# A minibinder against bacterial dephospho-CoA kinase

The starting design was a 72-residue minibinder, two helices joined by a loop, and its target was a bacterial dephospho-CoA kinase.

Target sequence: MNIGICGKAGTGKTVVADHLVKRYGYKRHAVADEVKRIAVRLFKMKKKDRKLLQDIGFKMREIRPTIWIDFLVDQIKGKDRIVVDDIRYPNEYEALKGEGFKIIRVVADREICIKRLSKRDGTAAVERLDDESETAMDEAKIENILDGNLPLEEMLTQLDELLISLSKK

Starting design: MTEEERRKDERRAEIGQGRYKLYKQRERFLYENGLDEGSPENNSDETAEELLRIMDEFEREFEEFDKALEAL

Co-folded model of the target and the binder:
Amino acid sequence: MNIGICGKAGTGKTVVADHLVKRYGYKRHAVADEVKRIAVRLFKMKKKDRKLLQDIGFKMREIRPTIWIDFLVDQIKGKDRIVVDDIRYPNEYEALKGEGFKIIRVVADREICIKRLSKRDGTAAVERLDDESETAMDEAKIENILDGNLPLEEMLTQLDELLISLSKK
Amino acid sequence: MTEEERRKDERRAEIGQGRYKLYKQRERFLYENGLDEGSPENNSDETAEELLRIMDEFEREFEEFDKALEAL
């Protein structure tokens, strides 16, 4: 069973991906992985450059809106126990669904997300919650919801129960 | 559970522990070199060629764990 994770920054989706890797032997793939590789290889990026990464991501999508997800799908074709944890756009969601992925949305209250982001990345990171890349999935109808407000162990128990339910379909 | 099934489960757990350790090493590498969203704005001490070599090495090591799991 392949899993996609959708969720805003600060909801706990990294914790979900980590658990799938550790407990269930999943292999993590990110849509952004090829963006980062291009930044290093072609632009010789040696330090965090958010602007460069956003520009690479955006400009290639202007050429072909699905370019990054198409590449990811080609890399994982025919594989199982894959988790993709950085779904940001509806066309990525639709492509992964078309490959048979089960998509889980991690949700948490905005105030909790703000608190987590401010503590980890500073107050400037809070403005990212309103970026297009963080809001593009707001209206997508995703049936599998995970409560990111819960304490860690309770959220992971909910995840384990959800995975059992999904494996029976 | 048969003896064979139990041995396979134990071997899978061993491979999984090593694979998870590799996964955490990769995450630390990305963070330390500005390739994670939470990374500080430090310069990496590595050249771009060295970063790519290390990224490729992680991929190769993951492939070895995947082959070991498939062989069970």

The binder's first helix lay across target D18, V21, K22 and R28. Its loop made backbone hydrogen bonds with target K36, K46 and K48, and its second helix covered target R37, V40 and R41.

All structures and outcomes here were predicted by a model, and however plausible, they remain untested. Each candidate was made by substitution in the baseline, the best binder up to that point.

## Along the two helices

The first candidate combined Y20D and D66W. Y20, in the first helix, had hydrogen-bonded to target D18 and rested against target V21 and K22, while D66, in the second, grazed target K27. For predicted binding, the pair was highly detrimental. The model could not place the binder reliably. An aspartate beside target D18 may have been repelled, but neither substitution was tested alone.

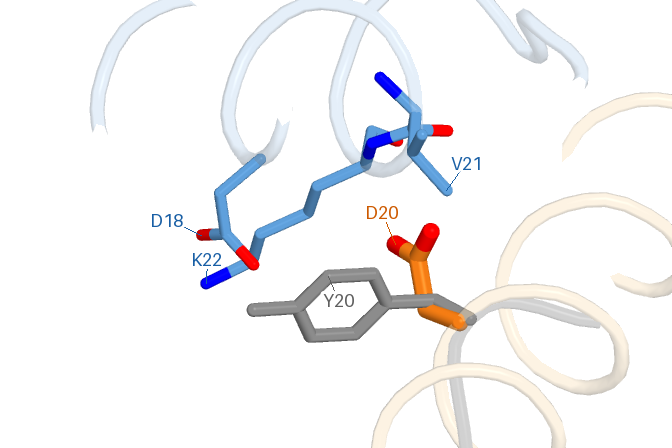
Y20D overlaid on the earlier pose near target D18, V21 and K22, with the old side chain gray, the new one orange and target residues blue. These views use one predicted model apiece and draw its polar contacts as dashes; the discussion ignores those that don't recur across predictions.

Next came L51F, at a second-helix leucine that leaned on target V40. This variant's modelled binding was far weaker than the baseline's. No dependable pose emerged, perhaps because a rigid ring was too bulky for that spot.

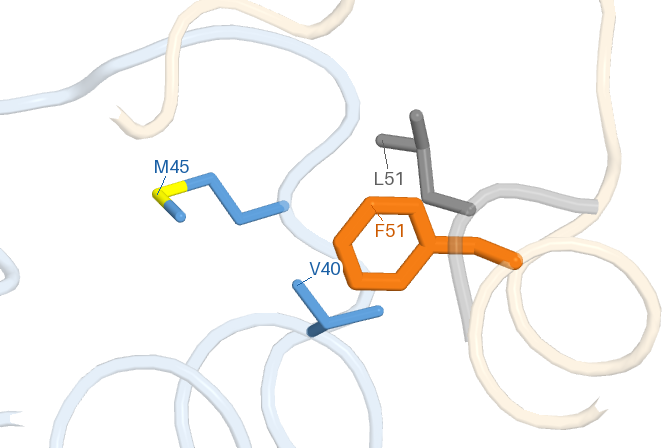
L51F with target V40 and M45.

A13M replaced a first-helix alanine that had no stable contact with the target. The predicted effect was favorable, and this became the baseline. The methionine made no stable contact either, so the contacts left the gain unexplained.

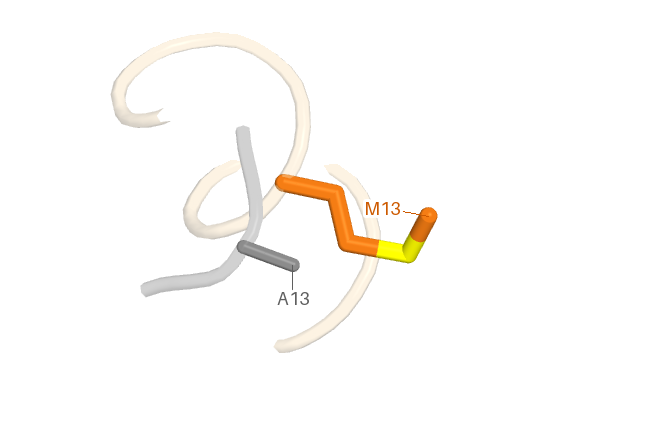
A13M, with no target residue near enough to show.

L52E changed a second-helix leucine lying against target R37, V40 and R41. Placed in the baseline, it shifted computed binding unfavorably. The glutamate kept only target R41, and binder L51 lost target V40, although binder E59 gained a salt bridge to target R37. Even among arginines, nonpolar coverage seemed to matter more than an added negative charge.

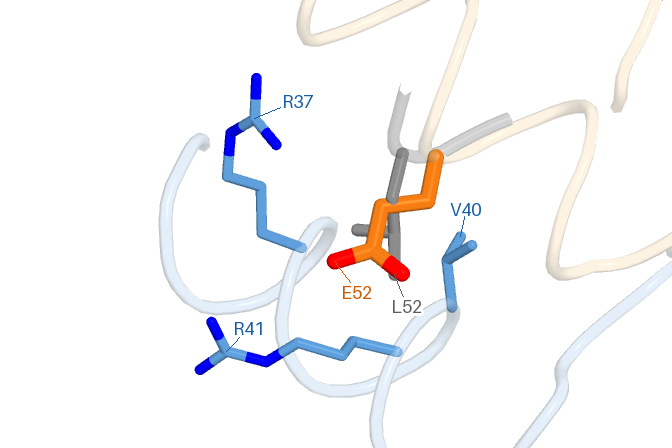
L52E with target R37, V40 and R41.

## The loop and its flanking helices

In the loop, L35 touched target V40 and hydrogen-bonded through its backbone to target K36. The next candidate, L35D, was expected to bind far less avidly than the baseline. Its position on the target was uncertain. A short, charged side chain was probably a poor partner for valine.

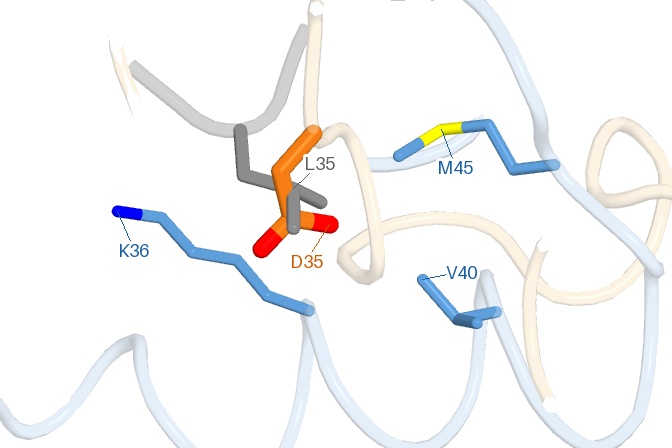
L35D overlaid on the earlier pose near target K36, V40 and M45.

Y20F removed just the hydroxyl from the tyrosine beside target D18, V21 and K22. For modelled binding, this was strongly detrimental, and no trustworthy pose was found. Since aspartate had also fared badly here, albeit with a second substitution, the site may have needed both the ring and its polar tip.

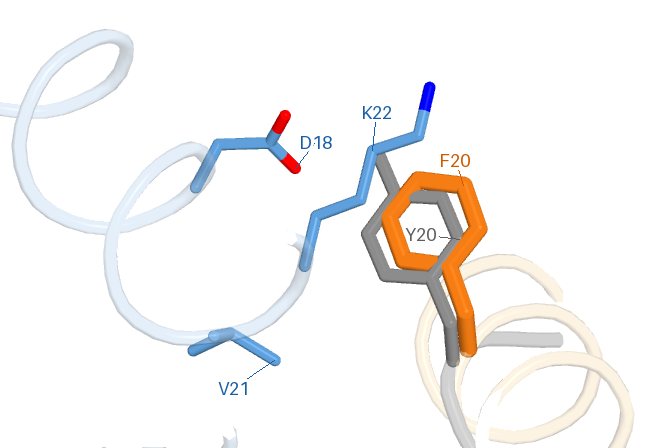
Y20F overlaid on the earlier pose near target D18, V21 and K22.

D56T replaced a second-helix aspartate that formed a salt bridge with target R37. Predicted binding was about on par with the baseline, which was retained. The threonine had no lasting contact and the binder sat differently, so the bridge may have been dispensable only in that other pose.

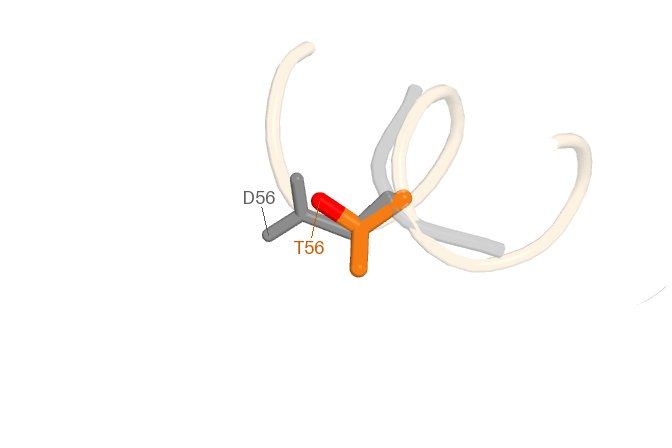
D56T, with the old binder overlaid on the new pose and no target residue near enough to show.

L35K and L52M came together, changing the loop leucine at target K36 and V40 and the helical leucine at target R37, V40 and R41. The computed effect was very unfavorable, with no reliable placement. Lysine may have suited this positive surface poorly, but the methionine's share could not be separated.

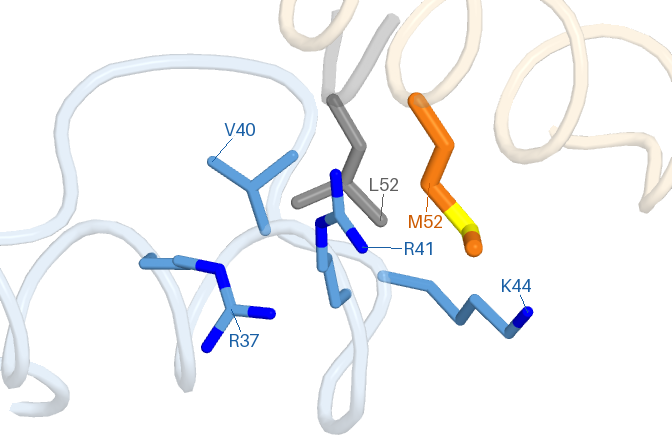
L52M with target R37, V40, R41 and K44.

N43E altered a loop asparagine that rested against target K47. It shifted predicted binding favorably and was carried forward. The glutamate lay against target K46 instead. No salt bridge appeared, but a negative charge plausibly complemented this run of lysines.

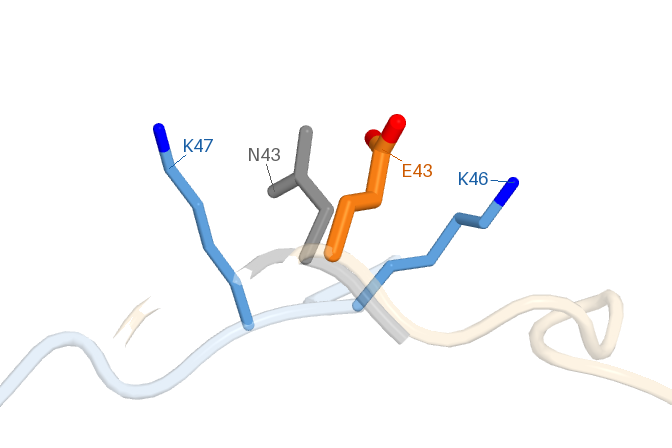
N43E with target K46 and K47.

## Around the target strand at K27 and R28

The next candidate paired Y23F with E59V. Y23, in the first helix, had contacted target D18, V21 and R28, and E59, in the second, had a salt bridge to target K27. The mutant was expected to bind less avidly than the baseline. The pose changed, with F23 against target K22 and V59 making no consistent contact. Losing either the hydroxyl or the charge could have been responsible.

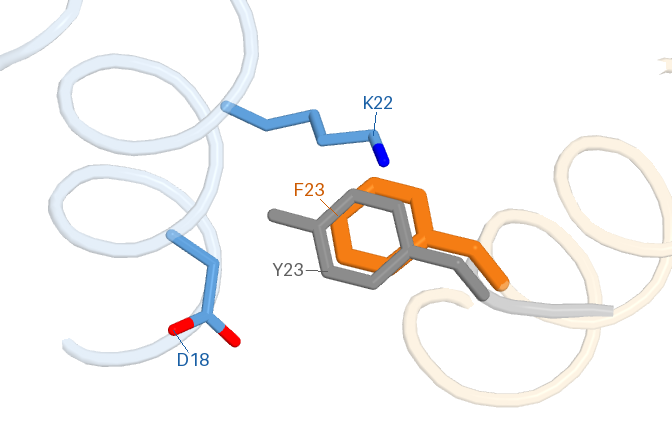
Y23F with target D18 and K22, the old binder overlaid on the new pose.

D66Q returned to the aspartate that brushed target K27. For computed binding, it was severely detrimental, and the model settled on no clear pose. Both glutamine and the earlier tryptophan removed a negative charge near that lysine, which may have mattered more than the light contact suggested.

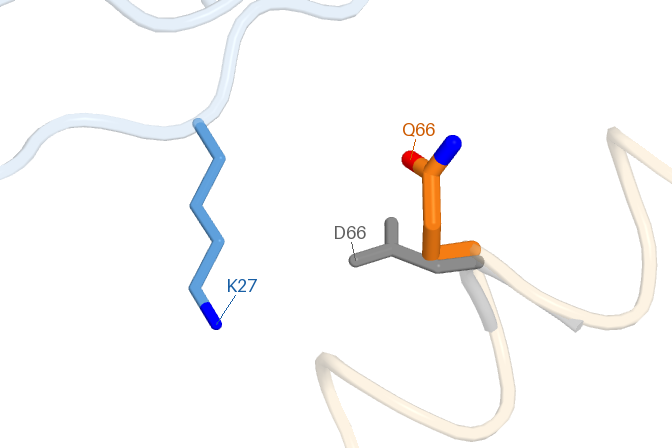
D66Q overlaid on the earlier pose near target K27.

## The loop and the first helix

L35I moved the branch point of the leucine lying against target K36 and V40. Modelled binding was much weaker than the baseline's. The binder adopted another pose, in which the I35 backbone hydrogen-bonded to target T14. Hydrophobicity alone was apparently insufficient, and leucine's shape counted too.

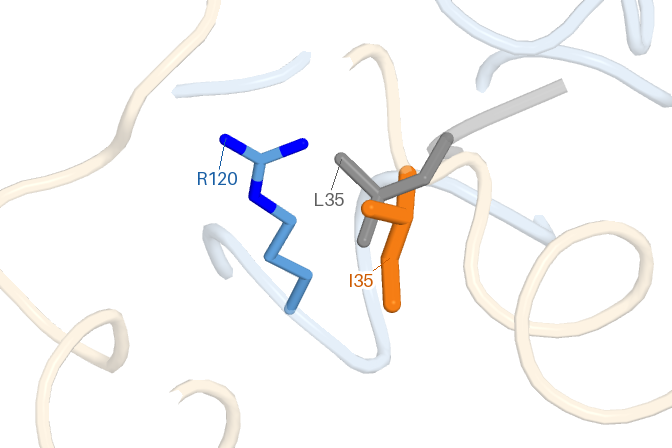
L35I with target R120, the old binder overlaid on the new pose.

R19Q arrived with N42K. R19, in the first helix, had touched target K27 and hydrogen-bonded to the backbone of target G25, while N42, in the loop, skimmed target K46 and K47. The predicted effect was favorable, and both entered the baseline.

Q19 settled against target V21 and hydrogen-bonded to the backbone of target Y26, while K42 remained peripheral. Binder D9 gained a salt bridge to target R23, and binder R12 reached target Y24, though near the like charge of target R81. Binder R26 no longer crowded target R28. Binder Y20 lost its contact with target V21 and its hydrogen bond to target D18, so that bond was not always required. Less positive charge near target K27 may have helped, but neither substitution was isolated.

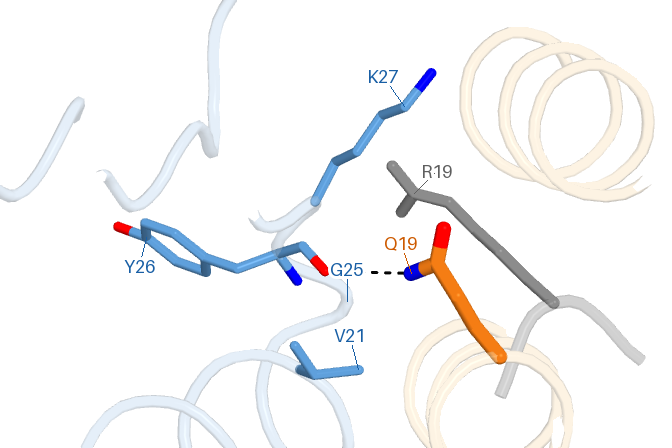
R19Q with target V21, G25, Y26 and K27.

R26Y replaced a first-helix arginine that was salt-bridged to target D33. It left computed binding roughly where it was and was not adopted. The tyrosine found no steady partner, and binder Y23 lost touch with target K27. That bridge apparently contributed little.

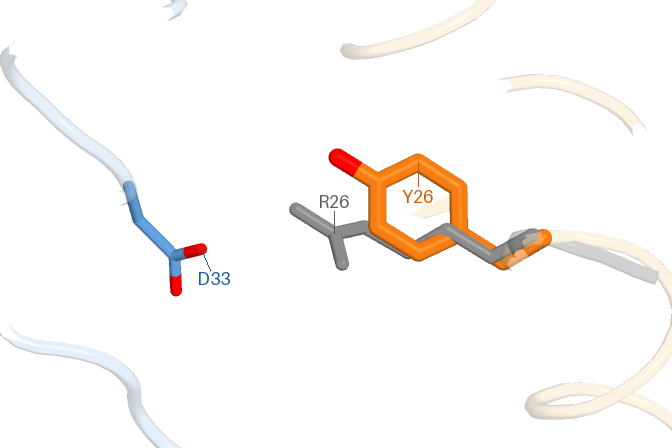
R26Y with target D33.

E37D shortened a loop glutamate that had a backbone hydrogen bond to target K48 and a salt bridge to target R128, close to the like charge of target E134. The mutant was expected to bind far less avidly. Both bonds survived, and binder E43 and F62 gained contacts with target K46 and K27, respectively. However, binder Q19 lost target V21 and Y26, and binder Y23 lost target K27. The shorter reach may have tugged the first helix out of place, though the local contacts did not explain so large a drop.

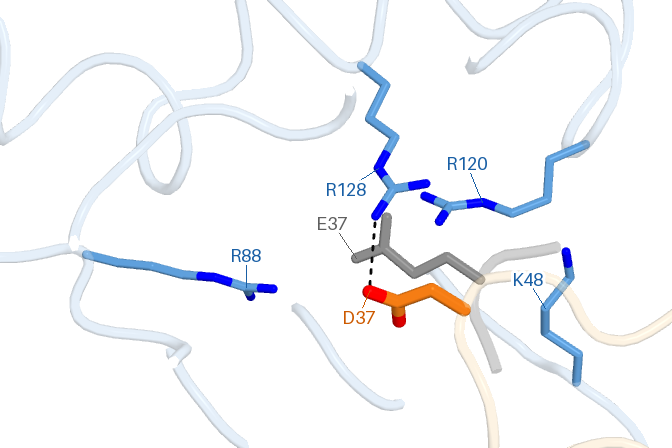
E37D with target K48, R88, R120 and R128.

## The loop and the second helix

L35Q was combined with E49A. L35 now lay against target V40 and M45, with its backbone bond to target K36, and E49, in the second helix, was salt-bridged to target K44. For predicted binding, the pair was highly detrimental. Q35 hydrogen-bonded to the backbone of target M45 instead, and A49 had no stable contact. Binder G34 and E41 gained bonds to target K48, while binder Y23 lost target K27. The result fitted a preference for leucine at 35, although the lost salt bridge may have contributed.

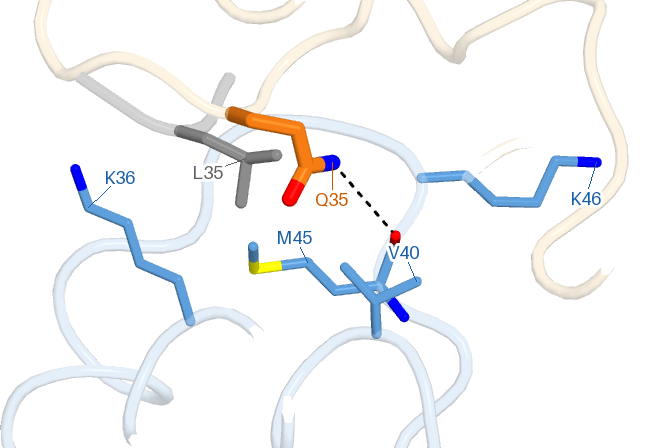
L35Q with target K36, V40, M45 and K46.

F62T and L69M changed second-helix residues that had, respectively, grazed target K27 and rested on target G25. Modelled binding was far weaker than the baseline's. T62 pressed against target K27, while M69 only brushed target G25 and R81. Binder Y20 and Y23 gained contacts around target V21 and D18, but binder D9, R12 and Q19 lost theirs with target R23, Y24 and V21. Either substitution might have disturbed how the helices sat together.

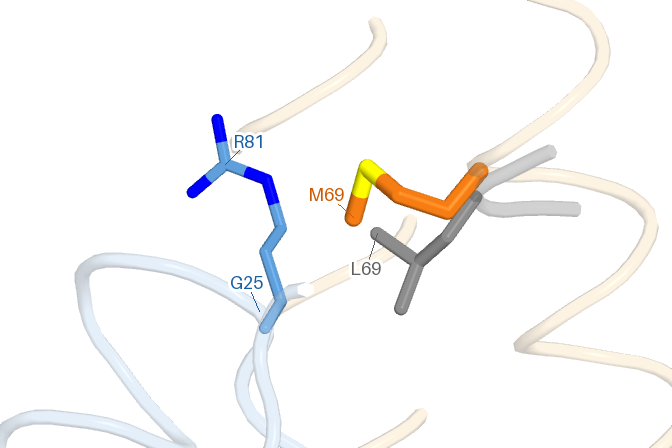
L69M with target G25 and R81.

## The whole interface

The best design carried A13M, R19Q, N42K and N43E. Its predicted binding was far better than the starting design's, and its interface was modelled with confidence. By then binder M13 touched target R23, and binder D66 formed a salt bridge with target K27.

Final design: MTEEERRKDERRMEIGQGQYKLYKQRERFLYENGLDEGSPEKESDETAEELLRIMDEFEREFEEFDKALEAL

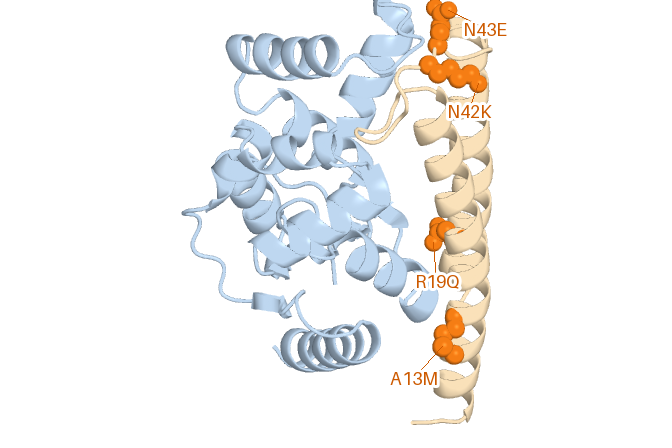
The final complex, with the target pale blue, the binder pale orange and the substituted side chains as orange spheres.

On this lysine- and arginine-rich surface, the predictions favored a well-fitted nonpolar patch flanked by acidic residues. Binder leucines 35, 51 and 52 covered target V40, while the loop backbone bonded to target K36, K46 and K48. Glutamate was preferred at binder position 37 for target R128 and at 43 near target K46, and aspartate at 66 for target K27.

In the first helix, the predictions favored methionine at 13, tyrosine at 20 and, less certainly, tyrosine at 23. Glutamine at 19 was favored in combination with lysine at 42 in the loop. Binder positions 26 and 56 each tolerated the substitution tried. The changes to avoid were charge, extra bulk or altered branching in the leucine patch, removal of the Y20 hydroxyl, shortening of E37 and loss of the charge on D66.